# Reshaping a nanobody against pantetheine-phosphate adenylyltransferase

The target is pantetheine-phosphate adenylyltransferase from Massilicoli timonensis.

Target sequence: MIVYPGTFDPITKGHMELIARAAAQFQEVVVLVMENPAKTCLFSVEERIEMIDHAISGFPNVRVTSGSGLAVQAVQQLGATMMLRGLRSAADFALEETLARNNAHLAPQVETIWMLANAETAFISSSAVKEVLHCGGKIDGYVDAHVKAKLLEKNAHQRI

Starting nanobody, numbered sequentially along the chain: QVQLQESGGGLVQAGGSLRLSCAASGNLDRIYAMGWYRQAPGKEREFVASIVFFGRTEYADSVKGRFTISRDNAKNTVYLQMNSLKPEDTAVYYCAVSRTVSLRRASYVDYWGQGTQVTVSS

This is the structural model for those sequences.
Amino acid sequence: MIVYPGTFDPITKGHMELIARAAAQFQEVVVLVMENPAKTCLFSVEERIEMIDHAISGFPNVRVTSGSGLAVQAVQQLGATMMLRGLRSAADFALEETLARNNAHLAPQVETIWMLANAETAFISSSAVKEVLHCGGKIDGYVDAHVKAKLLEKNAHQRI
Amino acid sequence: QVQLQESGGGLVQAGGSLRLSCAASGNLDRIYAMGWYRQAPGKEREFVASIVFFGRTEYADSVKGRFTISRDNAKNTVYLQMNSLKPEDTAVYYCAVSRTVSLRRASYVDYWGQGTQVTVSS
């Protein structure tokens, strides 16, 4: 079992590329939606979970849940010994190295496993999706059709 | 923690109906899936039906079309309407809940009820 923690606000094709590769290598993948009360998210935890549940429907060994507090401790509470993180760039590695060293101190039984993002999806992030939509751009290359519909619905009721 | 109280089990003739109820109480934070497993004598627990918090339902092939799962969110209660009952449906029925959006595997279940006996006579 490997756990993939993140905000997923929303889940993107970049996230799904990593999830699909992890599902091919590990017997079970848990997508862990992190609650962060200090951070303003576009979608509620429940909305994010629903979009992920839809996206993973083709993967029988992938499930979704939520957690709060420190990500590594939530991973440990699931009974996992491996935590997946994605790397899109060298700048990501600088941040992820510091996080991994702190997590190893906090939860020594949990190993951080990095996956280098595919070059074709490395430009994709939840922040990029929201900015492109805000500026009136097309988001079809960033998210699936279900997530696109949820973004358009949210945009009609809010300014994102 | 979470307490699950099942009710509605009993003896019924083949072709009859029963409605099971499961009321959840305690710390219900992040309970995303509720549903039912069953265990016939000498067999492993098997998945029967589930409902997730946004309404998606799932059924075992053996009960599809005969059983209907529903949820009353205000009462934190899940119901299993069992129609066209067969002797093969005889089992102990367990309420199950999960903090994940799936009950497909027994290992995903975070809390089990005590079970209620359903007996279908021919």

Nothing here was measured experimentally; all structures and effects on binding are computational predictions.

## Step 1: R30Q + R56L + Y108F

R30Q + R56L + Y108F sharply reduces predicted binding. In the parent sequence, Arg30 in CDR1 forms a salt bridge with target Glu35 and lies against target Ser66, while Arg56 in CDR2 pairs with target Asp53. Tyr108 in CDR3 hydrogen-bonds to target Glu28 and leans on target Arg63.

Glutamine and leucine cannot form salt bridges, and phenylalanine lacks the hydroxyl, so polar partners disappear from every loop at once. The variant cannot be placed reliably on the target, and we cannot tell which loss matters most. The parent sequence stays.

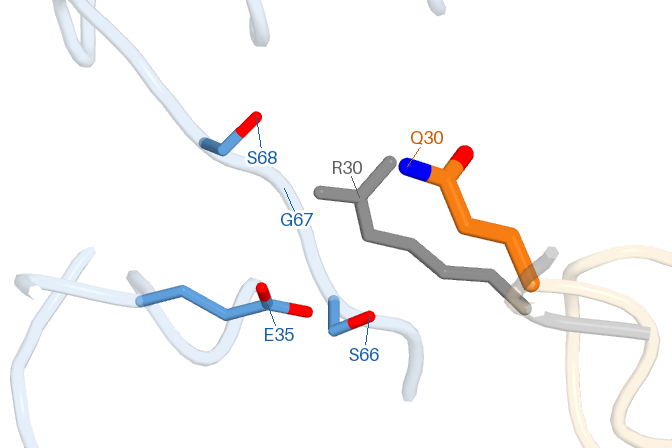
R30Q laid onto the parent pose near target Glu35, Ser66, Gly67 and Ser68, with the old side chain gray, the new one orange and target residues blue. The close-ups each come from a single predicted structure, whose polar contacts are dashed; a bond that most other predictions lack is treated as absent in the text.

## Step 2: F54W

With F54W, predicted binding is reduced. The binder's Phe54, in CDR2, rests against Glu50 and Asp53 on a target helix. Tryptophan keeps the aromatic character, but its fused rings may be too bulky for this spot. That is only an inference, since the variant's pose is too uncertain to read, and phenylalanine is retained.

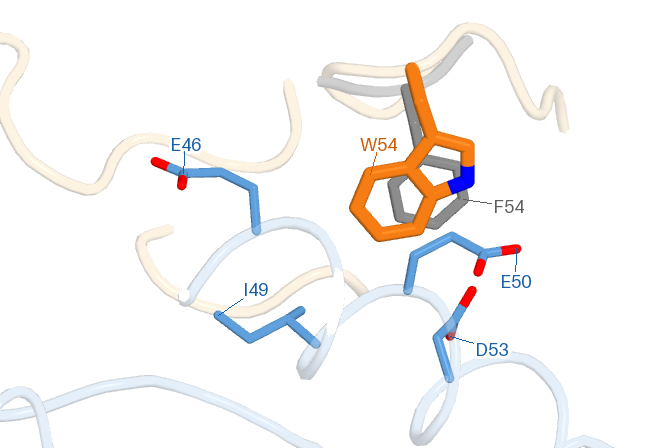
F54W beside target Glu46, Ile49, Glu50 and Asp53.

## Step 3: Y32F

Y32F leaves predicted binding essentially unchanged. Tyr32 in CDR1 touches target Ile49 and Ser66 and hydrogen-bonds to the serine. Phenylalanine keeps only the Ile49 contact, which suggests that the ring against this hydrophobic side chain matters more than the hydroxyl. With nothing gained, the parent sequence keeps Tyr32.

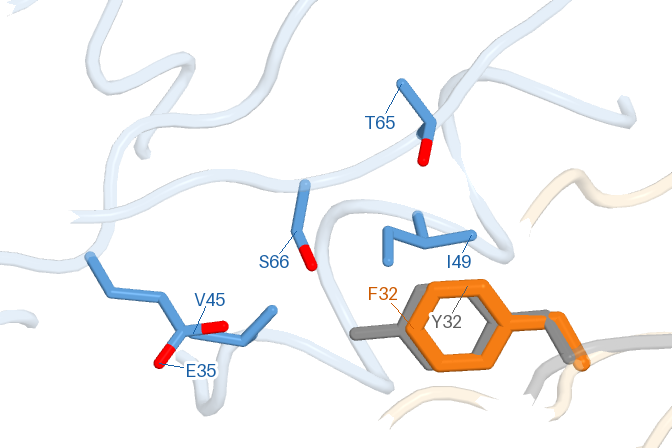
Y32F with target Glu35, Val45, Ile49, Thr65 and Ser66.

## Step 4: R30Q + V101I + Y108D

Predicted binding falls steeply with R30Q + V101I + Y108D. In the parent sequence, Val101 in CDR3 sits against target Ile49 and Val64, and its backbone hydrogen-bonds to that of Val64, on a target strand. Isoleucine might crowd this close approach.

Aspartate at binder position 108 gives up the ring against target Arg63 and would bring a negative charge near target Glu28. R30Q again removes the charge that pairs with target Glu35. No trustworthy pose emerges to separate these possibilities, and none of the substitutions is kept.

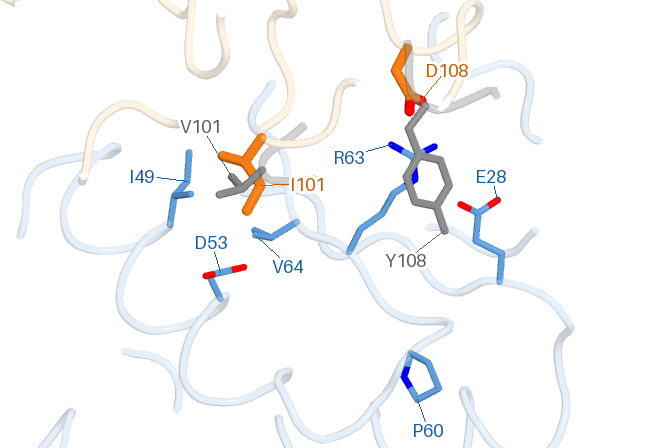
V101I and Y108D with target Glu28, Ile49, Asp53, Pro60, Arg63 and Val64.

## Step 5: R56Y

R56Y alone greatly reduces predicted binding. The binder's Arg56 supplies the salt bridge to target Asp53, and with a neutral tyrosine in its place the model no longer settles on a convincing complex. The likely reading is that this acidic helix needs a positive partner on a long, flexible side chain. Losing Arg56 could therefore account for much of step 1, and the arginine stays.

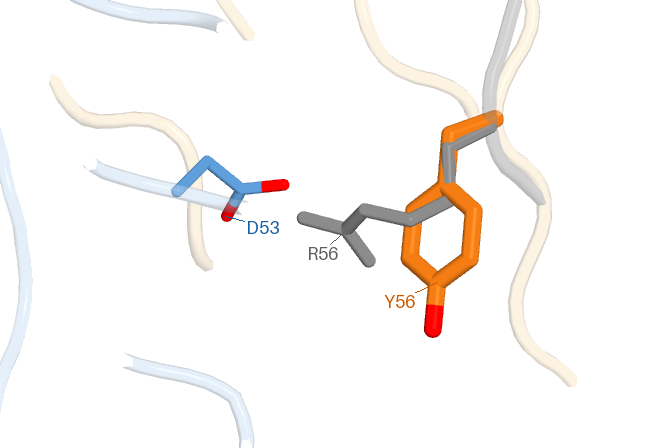
R56Y laid onto the parent pose, next to target Asp53.

## Step 6: Y108W

Y108W improves predicted binding by a large margin. Like the tyrosine it replaces, the binder's Trp108 hydrogen-bonds to target Glu28 and lies against target Arg63, so the identity of its partners does not explain the gain.

The chemistry does offer a plausible reason. The indole NH can donate to a carboxylate, while the broader ring gives an arginine more surface to rest on. This variant becomes the parent sequence.

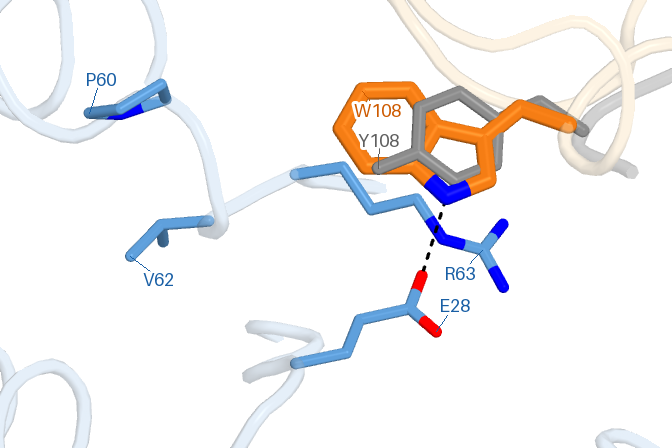
Y108W with target Glu28, Pro60, Val62 and Arg63.

## Step 7: F54Y + T100S

Predicted binding is improved by F54Y + T100S. The binder's Tyr54 preserves the ring contacts with target Glu50 and Asp53 and adds a hydrogen bond to Asp53. In CDR3, Thr100 lay against target Arg63 and Thr65; the smaller Ser100 gives up Thr65, stays against Arg63 and now hydrogen-bonds to it.

The binder's Arg30 also rearranges, losing its salt bridge to target Glu35 and its contact with Gly67, and trading its hydrogen bond to target Ser66 for one to that residue's backbone. Either substitution could be responsible for the net gain, and both enter the parent sequence.

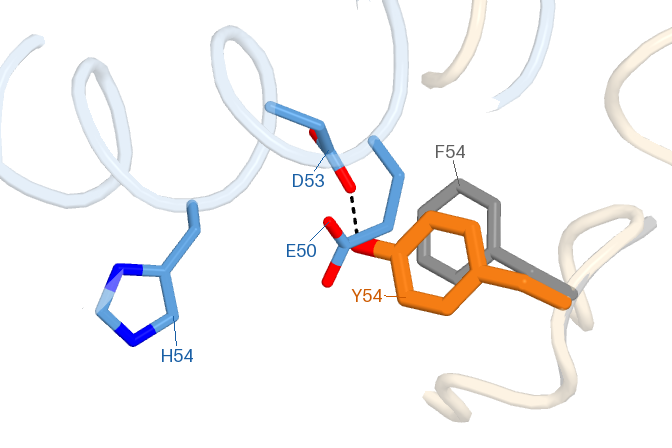
F54Y with target Glu50, Asp53 and His54.

## Step 8: R56F + R99A + R105S

R56F + R99A + R105S causes a large reduction in predicted binding. The binder's Phe56 makes no lasting contact where arginine paired with target Asp53, and Ser105 in CDR3 loses the contact that Arg105 had with target Asn61. Ala99, also in CDR3, preserves the hydrogen bond to target Thr65, which comes from the binder's backbone.

The binder's Arg30 regains target Glu35 and hydrogen-bonds to Ser68, but this does not compensate. Given step 5, the missing Arg56 is the leading suspect, although the other arginines may contribute. The parent sequence keeps all of them.

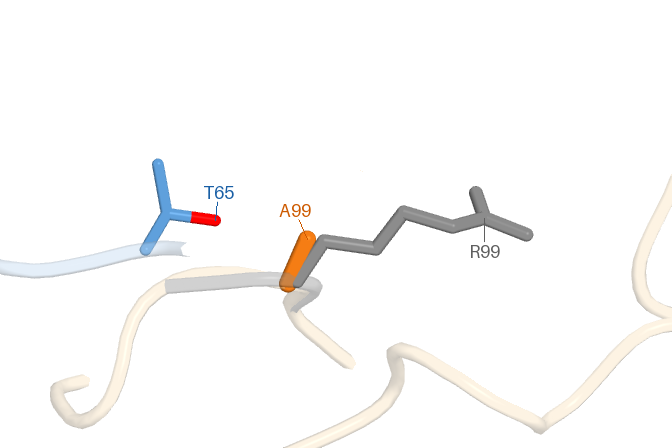
R99A beside target Thr65.

## Step 9: F53S

Predicted binding drops with F53S. Phe53 in CDR2 covers target Glu46 and Ile49, whereas serine makes no persistent contact. The binder's Val101 also loses target Ile49, and its Arg30 loses the bond to the target Ser66 backbone; added contact between binder Arg56 and target Asp53 does not make up for this. The ring appears to support a small hydrophobic cluster around Ile49, and it is retained.

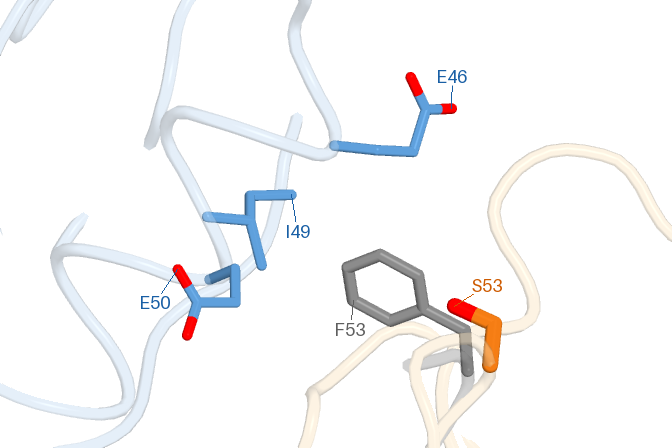
F53S with target Glu46, Ile49 and Glu50.

## Step 10: Y32K

Y32K also reduces predicted binding. The binder's Lys32 forms a salt bridge with target Glu46, and its Arg30 recovers the one with target Glu35, but the tyrosine's contacts with target Ile49 and Ser66 are gone.

Compare step 3, where phenylalanine lost Ser66, kept Ile49 and cost nothing evident. Covering Ile49 seems to be worth more than these new ion pairs, perhaps because exposed charges are already well solvated by water. Tyr32 remains.

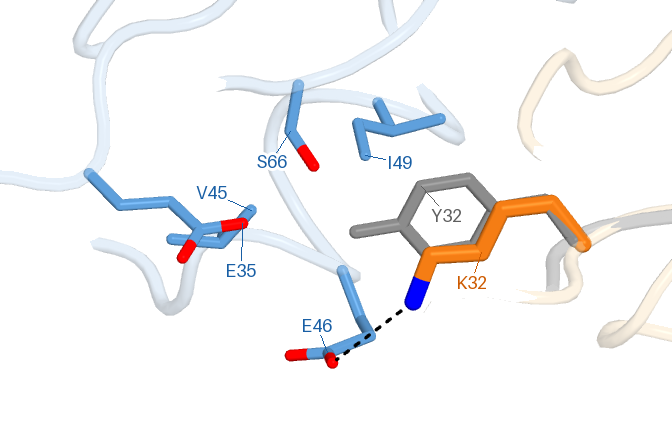
Y32K with target Glu35, Val45, Glu46, Ile49 and Ser66.

## Step 11: V52L + V101T

After V52L + V101T, predicted binding is about the same. In CDR2, Val52 had no regular partner, and leucine only grazes target Asp53. The binder's Thr101 keeps valine's contacts with target Asp53 and Val64, including the backbone pairing. It loses target Ile49 but adds hydrogen bonds to Asp53 and the Val64 backbone.

Elsewhere in the binder, Phe53 reaches target Glu50 and Arg105 pairs with target Glu28, while Ser100 loses its hydrogen bond to target Arg63. Gains and losses may simply cancel, and the parent sequence is left as it is.

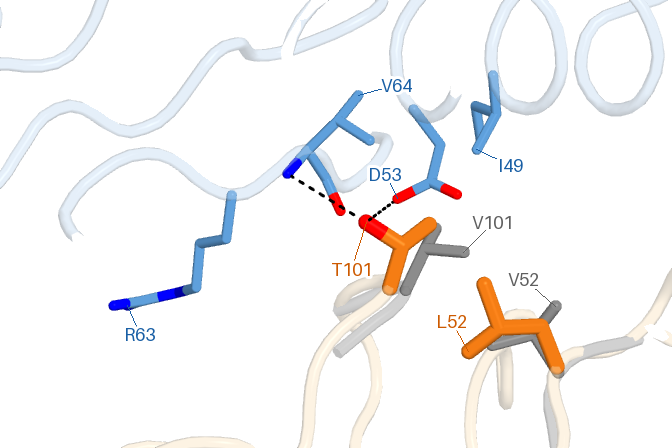
V101T and V52L with target Ile49, Asp53, Arg63 and Val64.

## Step 12: Y54R + S100R

Y54R + S100R strongly reduces predicted binding. Arginine at binder position 54 might seem suited to target Glu50 and Asp53, but it replaces a ring that both touches them and hydrogen-bonds to Asp53. At binder position 100, a long cation replaces a small serine directly against target Arg63, inviting crowding and repulsion. With no reliable pose, both explanations remain conjecture, and neither substitution is adopted.

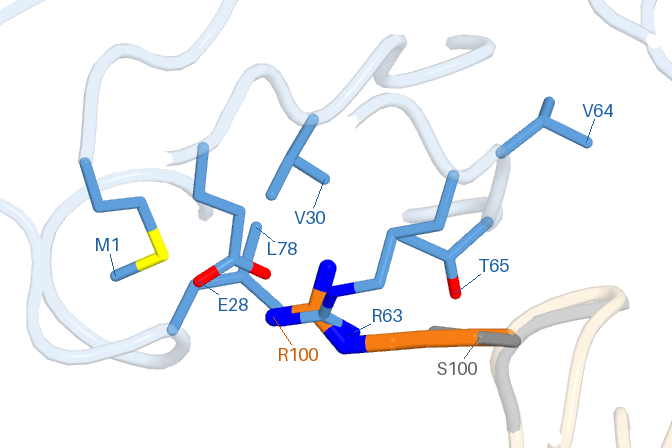
S100R laid onto the parent pose among target Met1, Glu28, Val30, Arg63, Val64, Thr65 and Leu78.

## Step 13: R30N + F53V + S100R

Predicted binding is again much reduced with R30N + F53V + S100R. Asparagine shortens the binder side chain that reached target Ser66, valine removes the ring over target Glu46 and Ile49, and arginine once more faces target Arg63. The model gives no dependable placement. S100R is shared with step 12, which casts suspicion on it, but it is never tested alone, and step 9 shows that losing Phe53 can itself be costly. The parent sequence stands.

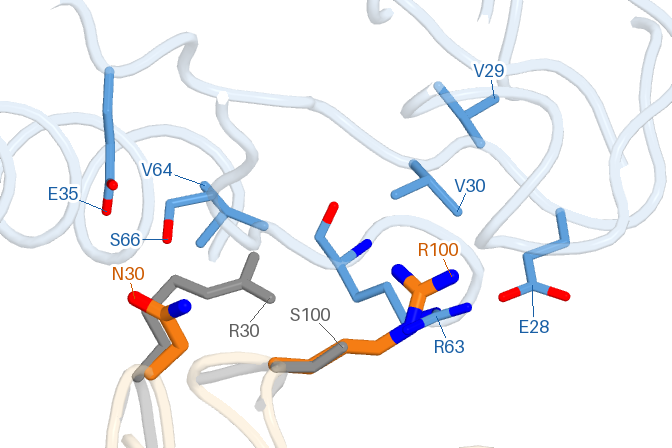
S100R and R30N laid onto the parent pose, with target Glu28, Val29, Val30, Glu35, Arg63, Val64 and Ser66.

## Step 14: W108Y

The reversion W108Y reduces predicted binding. In the current parent sequence, Trp108 touches target Glu28, Asn61 and Arg63 and hydrogen-bonds to Glu28. Tyrosine keeps the hydrogen bond and the Glu28 and Arg63 contacts but no longer reaches Asn61, and the binder's Ser100 loses its packing against target Arg63. This agrees with step 6 and points to the larger ring surface as the advantage, so tryptophan stays.

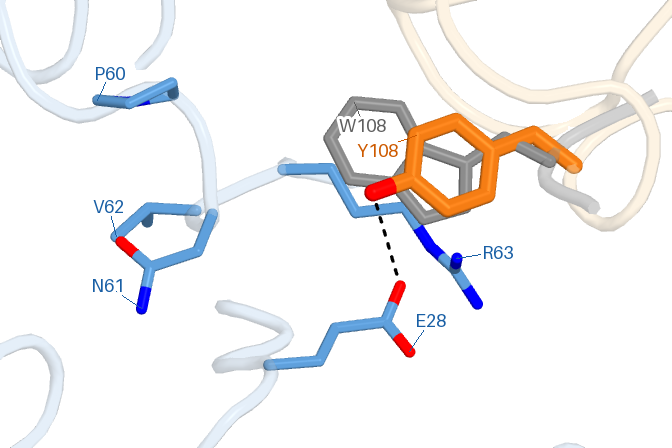
W108Y with target Glu28, Pro60, Asn61, Val62 and Arg63.

## Step 15: L28T + V101T + R104V

L28T + V101T + R104V improves predicted binding. Position 28 in CDR1 has no stable target contact as either leucine or threonine. Arg104 in CDR3 only brushed target Pro60, and valine loses even that. The binder's Thr101 again exchanges target Ile49 for a hydrogen bond to Asp53, while holding on to Val64 and the backbone pairing.

Nearby, binder Arg105 gains a hydrogen bond to the target Pro60 backbone, and binder Ser100 loses its bond to target Arg63. Because V101T was part of a neutral pair in step 11, we cannot simply credit it here; the other substitutions may act through loop conformation. All three pass into the parent sequence.

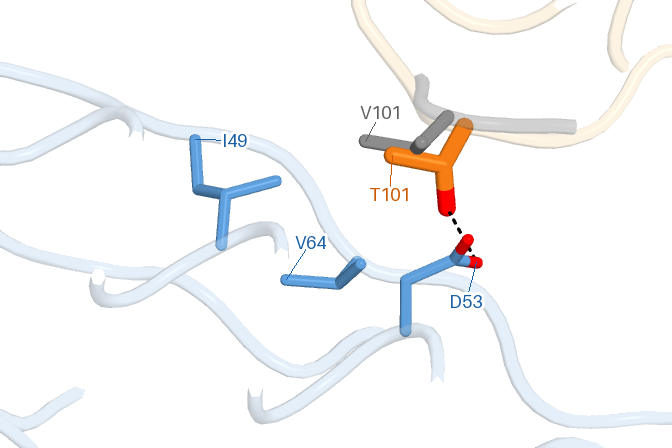
V101T with target Ile49, Asp53 and Val64.

## Step 16: F53L + Y54F

With F53L + Y54F, predicted binding is reduced. The binder's Leu53 still touches target Glu46 but loses Ile49. Its neighbor Phe54 now lies against target Ile49 and Glu50, having given up both the contact and the hydrogen bond with Asp53. The result fits a preference for a ring at 53 and a hydroxyl at 54, though it does not separate the two. Neither substitution is kept.

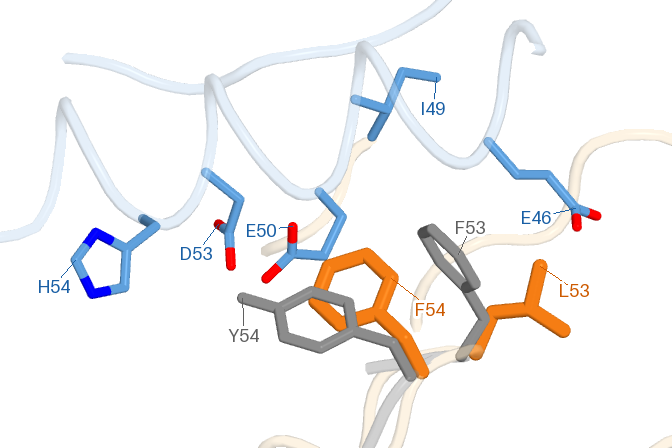
Y54F and F53L with target Glu46, Ile49, Glu50, Asp53 and His54.

## The resulting design

The best design is the one from step 15, carrying L28T + F54Y + T100S + V101T + R104V + Y108W. Its predicted binding is greatly improved over the start, and its interface is modelled with confidence.

Final sequence: QVQLQESGGGLVQAGGSLRLSCAASGNTDRIYAMGWYRQAPGKEREFVASIVFYGRTEYADSVKGRFTISRDNAKNTVYLQMNSLKPEDTAVYYCAVSRSTSLVRASWVDYWGQGTQVTVSS

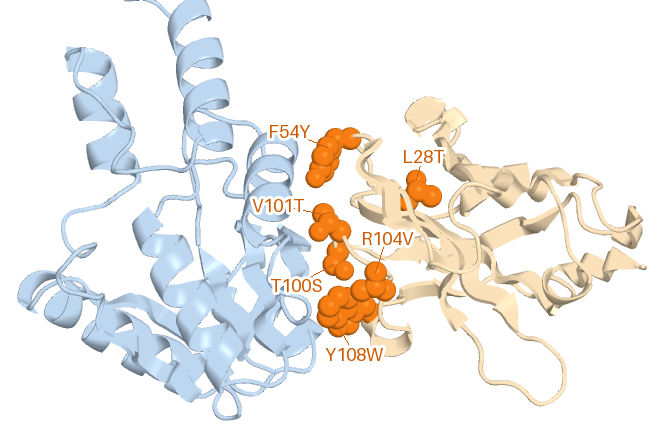
The whole final complex, with the target pale blue, the binder pale orange and the side chains that differ from the start as orange spheres.

## What this target wants from a binder

On the target's acidic helix, the predictions favor a positive charge and aromatic cover. Binder Arg56 pairs with target Asp53, and every variant lacking it fares much worse. Rings at binder positions 32 and 53 cover target Ile49, with tyrosine or phenylalanine serving at 32. The best design also offers Asp53 hydroxyls from Tyr54 and Thr101, though neither substitution is tested alone.

Along the target strand, the favored arrangement has the backbones of binder residues 99 and 101 bonded to target Thr65 and Val64, with a small side chain at 100 beside target Arg63. Tryptophan at binder position 108, spanning target Glu28, Asn61 and Arg63, is the best-supported single gain. At the edges, binder Arg30 pairs with target Glu35 in the final model, although that bridge comes and goes, and binder Arg105 reaches target Pro60 and Asn61.

The predictions argue against an uncharged residue at binder position 56, tryptophan at 54, serine at 53 and trading the ring at 32 for a salt bridge. More tentatively, since they appear only in combinations, they also disfavor arginine at 100 and an acid at 108.